# A nanobody against the DUF2262 domain-containing protein of Pseudoglutamicibacter cumminsii

The nanobody covered a surface of the Pseudoglutamicibacter cumminsii DUF2262 domain-containing protein where strands and a helix presented aromatic and small polar side chains, bordered by acidic loops. CDR1 lay near the target's C-terminus, CDR2 met its N-terminal region, and CDR3 stretched across the strands.

Target sequence: MNYEFHDFETLVEIPGEGQVRLILSDDLDAAYAPLSPEMTARIAEALEKAPEWLAVARQRIREEFPDGEEPELTSVCVLSEPPEPLRFGVSFWLAEDRDHGRGLQFAATETEGYTVVEYGGAEVAFY

Starting nanobody: QVQLQESGGGLVQAGGSLRLSCTVSGRTFRAFDMGWFRQAAGKGREFVAAMRWSSGRTYHTDSVKGRFTISKDSAKNTMYLQMNSLKPEDTAVYYCAHGFLYDPRNDEYFGPNWGQGTQVTVSS

Structure prediction before any mutation:
Amino acid sequence: MNYEFHDFETLVEIPGEGQVRLILSDDLDAAYAPLSPEMTARIAEALEKAPEWLAVARQRIREEFPDGEEPELTSVCVLSEPPEPLRFGVSFWLAEDRDHGRGLQFAATETEGYTVVEYGGAEVAFY
Amino acid sequence: QVQLQESGGGLVQAGGSLRLSCTVSGRTFRAFDMGWFRQAAGKGREFVAAMRWSSGRTYHTDSVKGRFTISKDSAKNTMYLQMNSLKPEDTAVYYCAHGFLYDPRNDEYFGPNWGQGTQVTVSS
Repeated sequence: MNYEFHDFETLVEIPGEGQVRLILSDDLDAAYAPLSPEMTARIAEALEKAPEWLAVARQRIREEFPDGEEPELTSVCVLSEPPEPLRFGVSFWLAEDRDHGRGLQFAATETEGYTVVEYGGAEVAFY
Repeated sequence: QVQLQESGGGLVQAGGSLRLSCTVSGRTFRAFDMGWFRQAAGKGREFVAAMRWSSGRTYHTDSVKGRFTISKDSAKNTMYLQMNSLKPEDTAVYYCAHGFLYDPRNDEYFGPNWGQGTQVTVSS
């Protein structure tokens, strides 16, 4: 559960996806200091729940590309810090749009999972 | 919301030098790489060089190491590619990119923001 960031990023293991880039938005105070225990714990929880939000993300991409190949997760970007609710972005490579990929932003709800709050090209994951 | 504008391309004889510039405006993400890609006629786009904007750390593809140097002027939000000892094989359209991502499974770079390109032609 310890994350050591260099240049705002580190590699993490995500179940079923292998190693993926974990990025802190440079808009966060947390990106410039050691993570608080609260910040660390909520990142770890989101990564452990990756099967849940990956299913949501891939279904959203499938709405645009119904016959497409499985999108490949490339990064997870943390977009908020306490006391704000968790918000994070995810980026994907796709065979169907190899130049731009796709990105989504999620807002975590208390007990009811993850809501897609933005969808677009991969840049959406970071802004 | 990022705008990229390249300049500095042109025609040069083998062994010569050129310096490309890429001016960045709009909202940027400081932790991301900026870089140069090139595309020769009839070929795919290939990675040339990149820089992590926050640290200034640089990377170059093997075929340009020692000949090309990437640098920045943070006050002008401008990235440069100094190209020395140019060869006919370097002939291509050179694209500036911001916030590009890498997919190791497919060995591909992709990203949200690309410039319009500037032609570099190296004559023998």

Numbering runs sequentially along each chain and follows no antibody scheme. All structures and outcomes came from computation, and none was measured in the laboratory. At each step, a script made substitutions in the incumbent, the best design up to that point.

## The target's C-terminal aromatics and neighbouring strands

Step 1 combined F29L, W53R, D103S and P112L. Binder Phe29 had rested on target Ile23, Ser25, Asp26 and Phe126, while binder Trp53 had no stable partner. In CDR3, Asp103 had sat against target Glu72 and Trp93, and Pro112 against target Glu123.

Predicted affinity increased, and the variant became the incumbent. Leu29 lay on target Phe126 and Tyr127, Arg53 stayed unengaged, Ser103 hydrogen-bonded to target Glu72, and Leu112 covered target Ala122, Glu123 and Phe126. Relief of charge repulsion and better coverage of the helix probably helped, though no substitution was isolated.

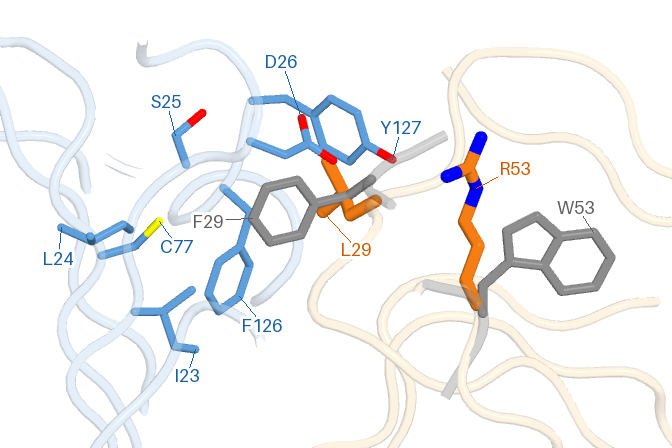
F29L and W53R with target Ile23, Phe126 and Tyr127, showing old side chains in gray, new ones in orange and target residues in blue. Each close-up shows one of several predicted models, with close polar atoms joined by dashes; some don't hold up in repeat predictions, and the text doesn't count them.

Step 2 tried R27H, L29W and L112F. Binder Arg27 had formed salt bridges with target Asp26 and Asp27, and both leucines had touched target Phe126. The variant was predicted to bind worse. Phe112 kept the leucine's partners, but His27 made no lasting contact and Trp29 only grazed target Asp26, suggesting that the cost lay in CDR1.

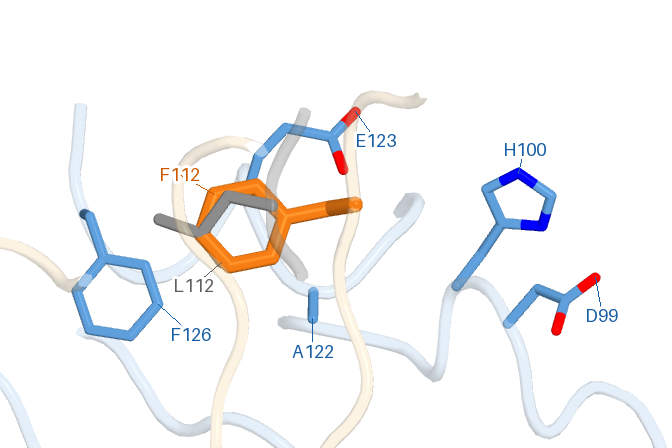
L112F beside target Ala122, Glu123 and Phe126.

Step 3 introduced L101A, S103D and L112P. Binder Leu101 had touched target Phe126, Ser103 had bonded to target Glu72, and Leu112 had covered the target helix. The predicted effect was strongly negative. The nanobody shifted, Ala101 and Pro112 made only marginal contact, and binder Arg27 lost its original salt bridges. Reduced nonpolar bulk and the return of an acid beside target Glu72 were plausible causes.

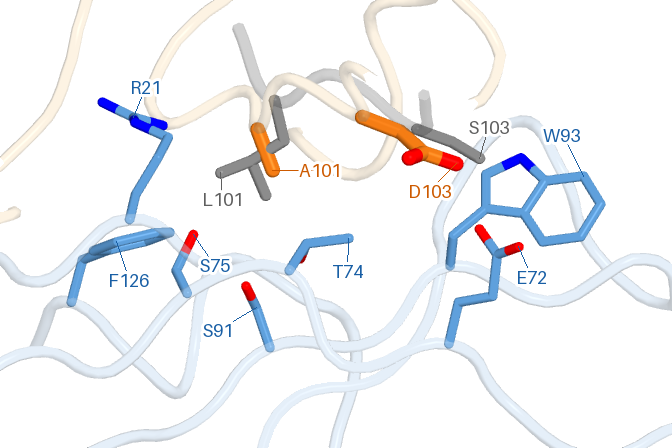
L101A and S103D among target Arg21, Glu72, Trp93 and Phe126.

## The strand surface around target Thr74 and Trp93

Step 4 made R27N, P104R, R105H and F110Y. Binder Arg27 had paired with target Asp26 and Asp27. In CDR3, Pro104 had brushed target Glu72, Arg105 had leaned on it, and Phe110 had contacted target Thr74, Trp93 and His100.

Predicted affinity decreased sharply. Arg104 and Tyr110 added hydrogen bonds, but Asn27 merely rested on target Tyr127 and His105 scarcely reached target Glu72. The new bonds may not have repaid the lost salt bridges.

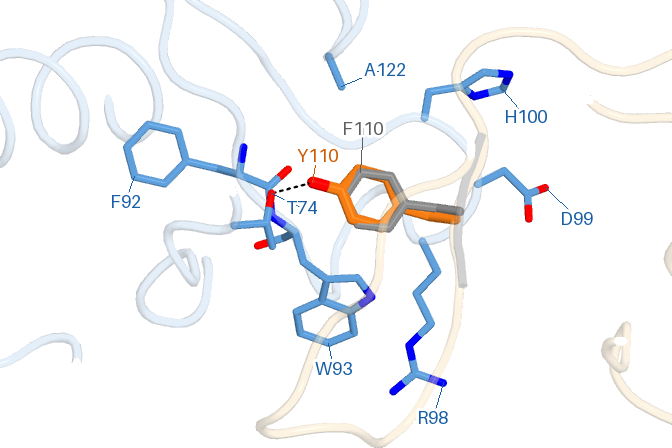
F110Y with target Thr74, Phe92, Trp93 and Asp99.

Step 5 tested F110E alone, replacing the ring that lay against target Thr74, Trp93 and His100. This design was predicted to bind much worse. Glu110 formed a salt bridge with target Arg21 and hydrogen bonds with target Thr74 and Ser91, but the ring's packing was gone and neighbouring binder residues lost contacts. Polar bonds apparently could not replace an aromatic ring here.

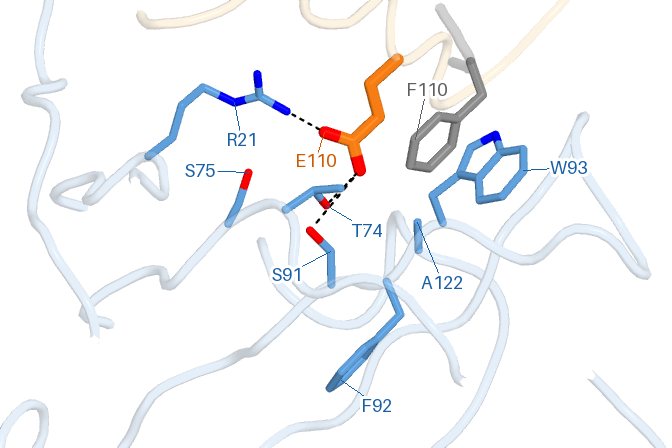
F110E with target Arg21, Thr74, Ser91 and Trp93.

Step 6 brought together R52K, L101E and S103A. Binder Arg52 had paired with target Asp7, Leu101 had touched target Phe126, and Ser103 had bonded to target Glu72. The predicted effect was positive, and all three substitutions were carried forward.

Glu101 formed a salt bridge with target Arg21 and hydrogen bonds with target Thr74, Ser75 and Ser91. Ala103 stayed on target Trp93, while Lys52 hardly reached the target. A carboxylate suits a site lined by arginine and hydroxyl groups, and supplying it from position 101 left binder Phe110 in place. That likely explained the gain, although L101E was not tested alone.

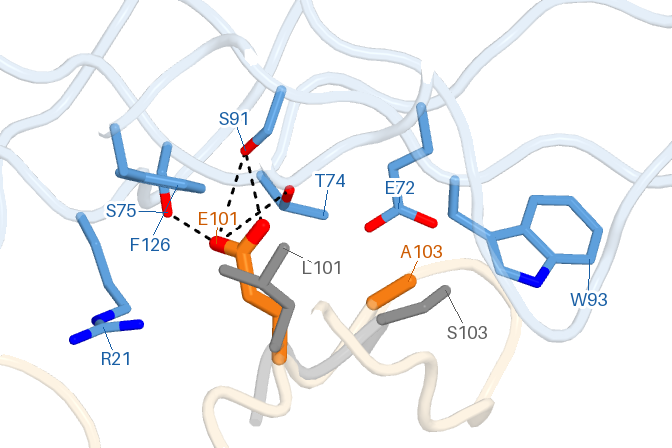
L101E and S103A among target Arg21, Thr74, Ser75, Ser91 and Trp93.

## The target's loops and the patch around Ile23

Step 7 was G111A, at a binder glycine whose backbone was then hydrogen-bonded to that of target Asp99. Predicted affinity increased, making this the new incumbent. Ala111 kept the same bond. Elsewhere, binder Lys52 gained a salt bridge with target Glu9, binder Ser54 met target Asp7, and binder Trp114 met target His100. Alanine restricts the backbone more than glycine does and may have steadied CDR3, but its own contacts did not explain the gain.

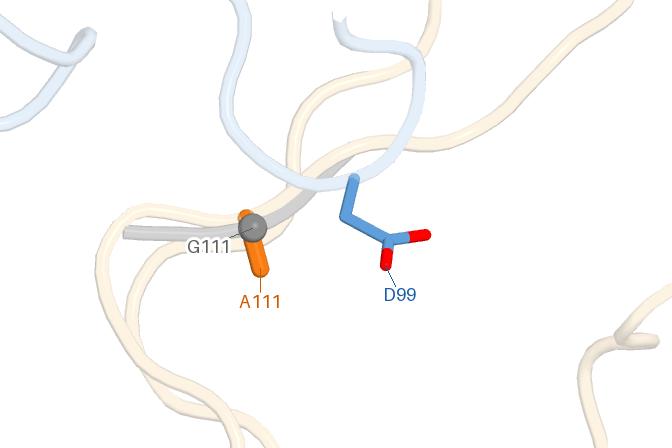
G111A next to target Asp99.

Step 8, F32L, replaced a binder ring that had rested on target Ile23 and Phe126. Predicted affinity was essentially unchanged, and the incumbent stayed. Leu32 retained only target Phe126, suggesting that the contact with target Ile23 contributed little.

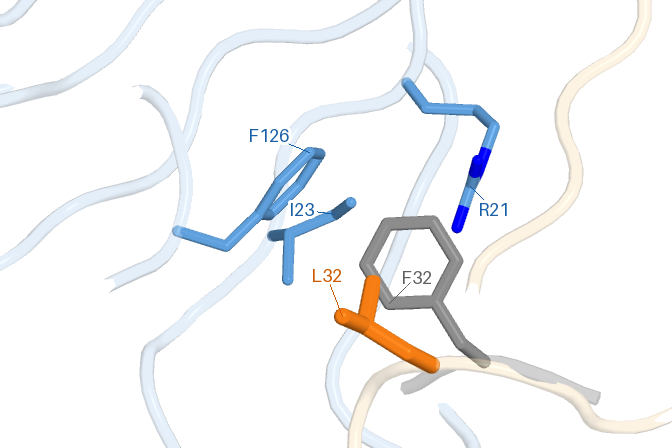
F32L with target Arg21, Ile23 and Phe126.

Step 9 applied L29F, K52R and A103S. Binder Leu29 had lain on target Phe126 and Tyr127, Lys52 had paired with target Glu9, and Ala103 had touched target Trp93. The variant was predicted to bind far worse.

Phe29 exchanged target Tyr127 for target Ser25 and Asp26, Arg52 bridged target Asp7 and Glu9, and Ser103 bonded to target Glu72. These contacts did not account for so large a drop, although backbone hydrogen bonds lost elsewhere, to target Arg21 and Glu72, may have contributed.

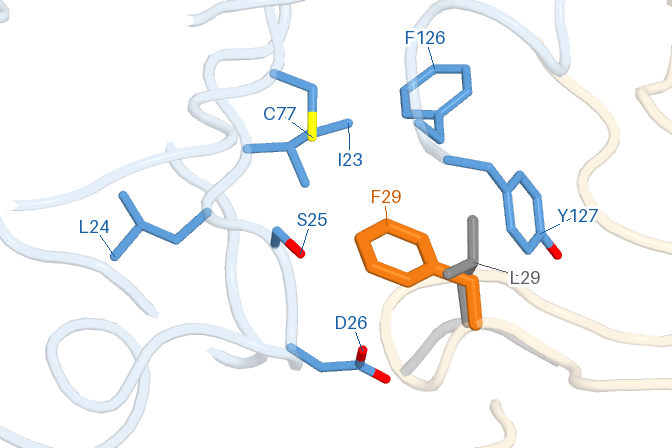
L29F with target Ser25, Asp26, Phe126 and Tyr127.

Step 10 made R105N, where the binder's arginine had lain against target Glu17 and Glu72. Predicted affinity decreased. Asn105 preserved the packing and backbone hydrogen bond with target Glu72 but no longer reached target Glu17. A long, positive side chain probably suited this acidic edge better.

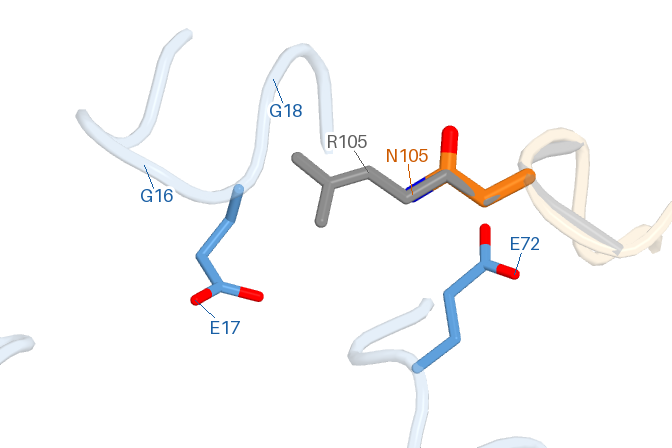
R105N near target Glu17 and Glu72.

## The CDR3 and CDR1 contact surfaces

Step 11 combined E108Y, F110Q and L112F. Binder Glu108 had hydrogen-bonded to target Trp93 and paired with target Arg98. Binder Phe110 had nestled among target Thr74, Phe92, Trp93 and their neighbours, and Leu112 had covered the target helix.

The predicted effect was large and negative. Tyr108 kept the packing without the polar bonds, Gln110 touched only target Trp93, and Phe112 retained the helix contacts. Losing the ring at position 110 was a likely cause, as in step 5, perhaps compounded by the missing salt bridge.

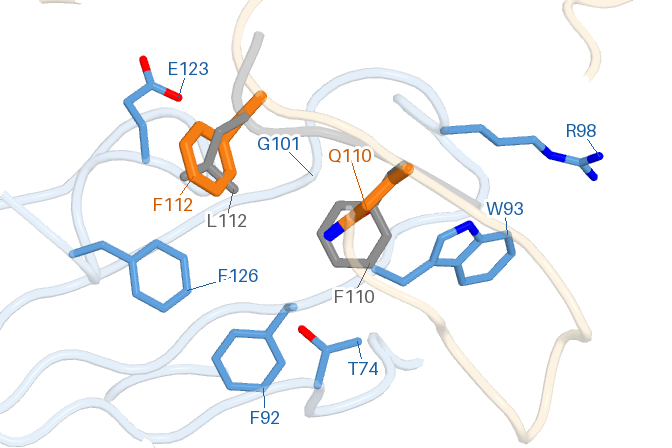
F110Q and L112F with target Thr74, Trp93, Glu123 and Phe126.

Step 12 introduced R27H, E108P, Y109I and A111I. Binder Arg27 had engaged target Asp26, Asp27 and Tyr127. In CDR3, Glu108 had held target Trp93 and Arg98, Tyr109 had skimmed that arginine, and Ala111 had bonded to target Asp99. Predicted affinity decreased steeply. The nanobody could not be placed reliably, so its new contacts were unknown. Removing charged partners or distorting CDR3 with proline could have been responsible.

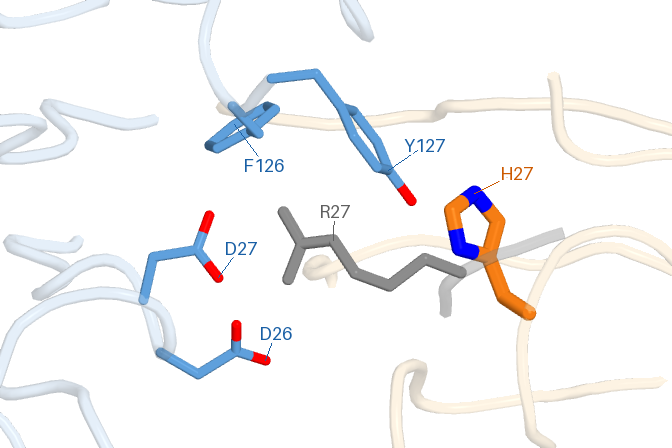
R27H, overlaid on the incumbent's pose, with target Asp26, Asp27 and Tyr127.

Step 13 tried A31Y, A103K and R105K. The backbone of binder Ala31 had bonded to target Arg21, Ala103 had touched target Trp93, and Arg105 had spanned target Glu17 and Glu72. The result was predicted to bind much worse.

Tyr31 spread over target Phe8, Ile23, Ser25 and Asp26, and Lys103 paired with target Glu72. However, Lys105 disengaged, and binder Arg30, Phe32 and Lys52 lost interactions. The larger side chains may have gained their contacts at the expense of the surrounding fit.

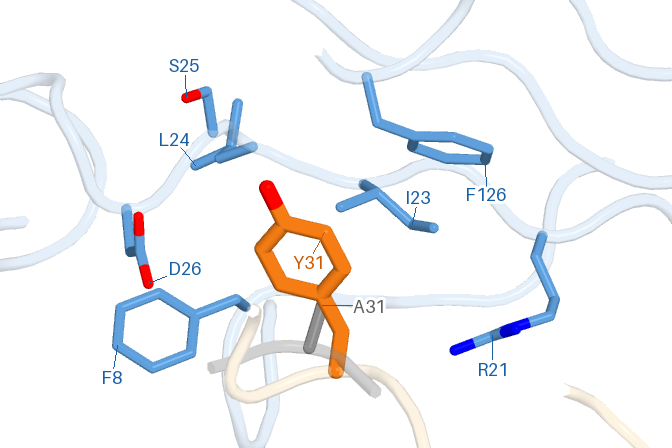
A31Y among target Phe8, Arg21, Ile23 and Asp26.

Step 14 made R30L, A103Y, E108F and A111Y. Binder Arg30 had contacted target Phe8 and Asp26, Ala103 and Glu108 had shared target Trp93, and Ala111 had bonded to target Asp99. The predicted effect was strongly negative, and no dependable binding arrangement emerged. The added aromatic rings might have crowded CDR3, but there were no contacts to confirm this.

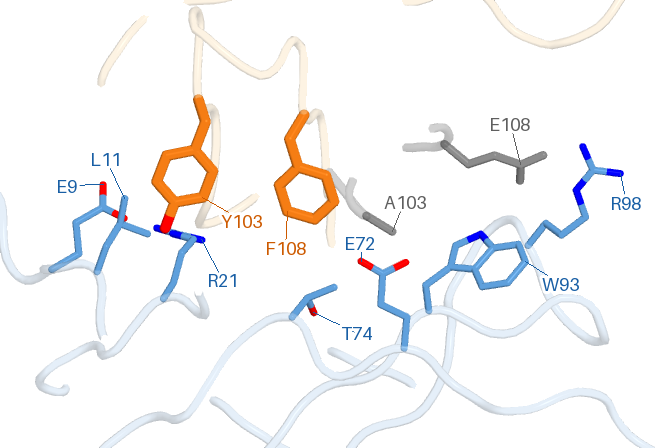
A103Y and E108F, superimposed on the incumbent's pose, with target Glu72, Trp93 and Arg98.

Step 15 applied R27H, R30N, A103K and A111N. Both binder arginines had engaged target Asp26, while the alanines had met target Trp93 and Asp99, respectively. Predicted affinity decreased greatly, and the placement was too uncertain to assign contacts. Loss of positive charge facing the acidic loop was one possible reason.

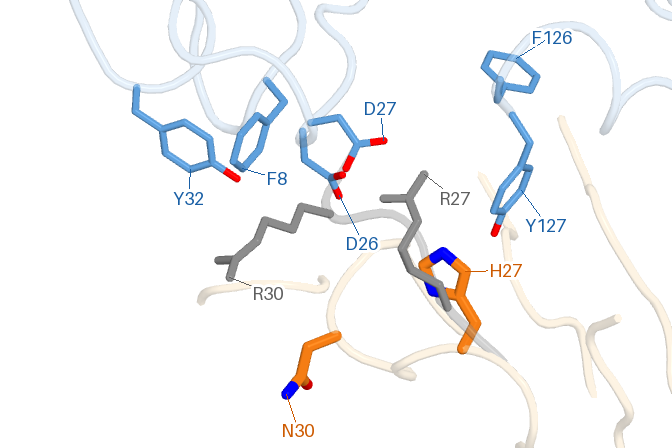
R27H and R30N, mapped onto the incumbent's pose, with target Phe8, Asp26, Asp27 and Tyr127.

## The whole interface

The best design was the incumbent from step 7, carrying F29L, R52K, W53R, L101E, D103A, G111A and P112L. It had a confidently modelled interface and was predicted to bind far better than the starting nanobody.

Final sequence: QVQLQESGGGLVQAGGSLRLSCTVSGRTLRAFDMGWFRQAAGKGREFVAAMKRSSGRTYHTDSVKGRFTISKDSAKNTMYLQMNSLKPEDTAVYYCAHGFEYAPRNDEYFALNWGQGTQVTVSS

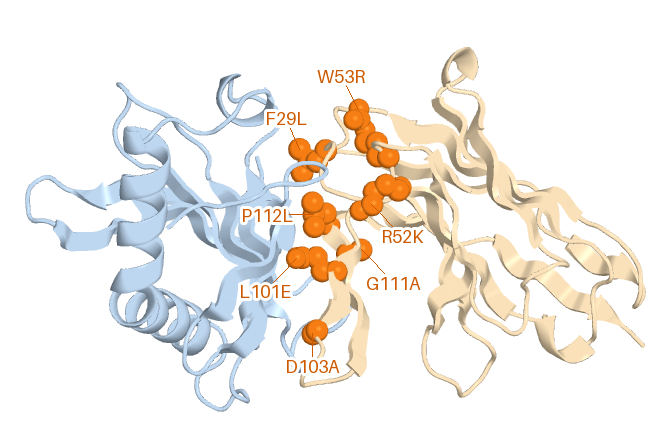
The final complex, with the target in pale blue, the binder in pale orange and side chains that differ from the start as orange spheres.

The predictions favored a binder with Phe110 against target Trp93 and Glu101 in the polar site formed by target Arg21, Thr74, Ser75 and Ser91. Around these, they favored small alanines at binder positions 103 and 111, Leu29 and Leu112 on target Phe126, and a hydrophobic residue at position 32, where leucine did about as well as phenylalanine. Complementary charges completed the modelled interface: binder Arg27, Lys52 and Arg105 faced acidic patches, and binder Glu108 faced target Arg98. Single substitutions supported binder Phe110, Ala111 and Arg105, whereas the other preferences rested on combined changes.

The predictions argued against replacing the ring at binder position 110 with a polar side chain or shortening Arg105. Less directly, they disfavored removing binder Arg27 or Glu108, placing aromatics at 29, adding charge or bulk at 103, and going beyond alanine in size at 111. Extra polar bonds often failed to raise predicted affinity when established contacts were lost along the way.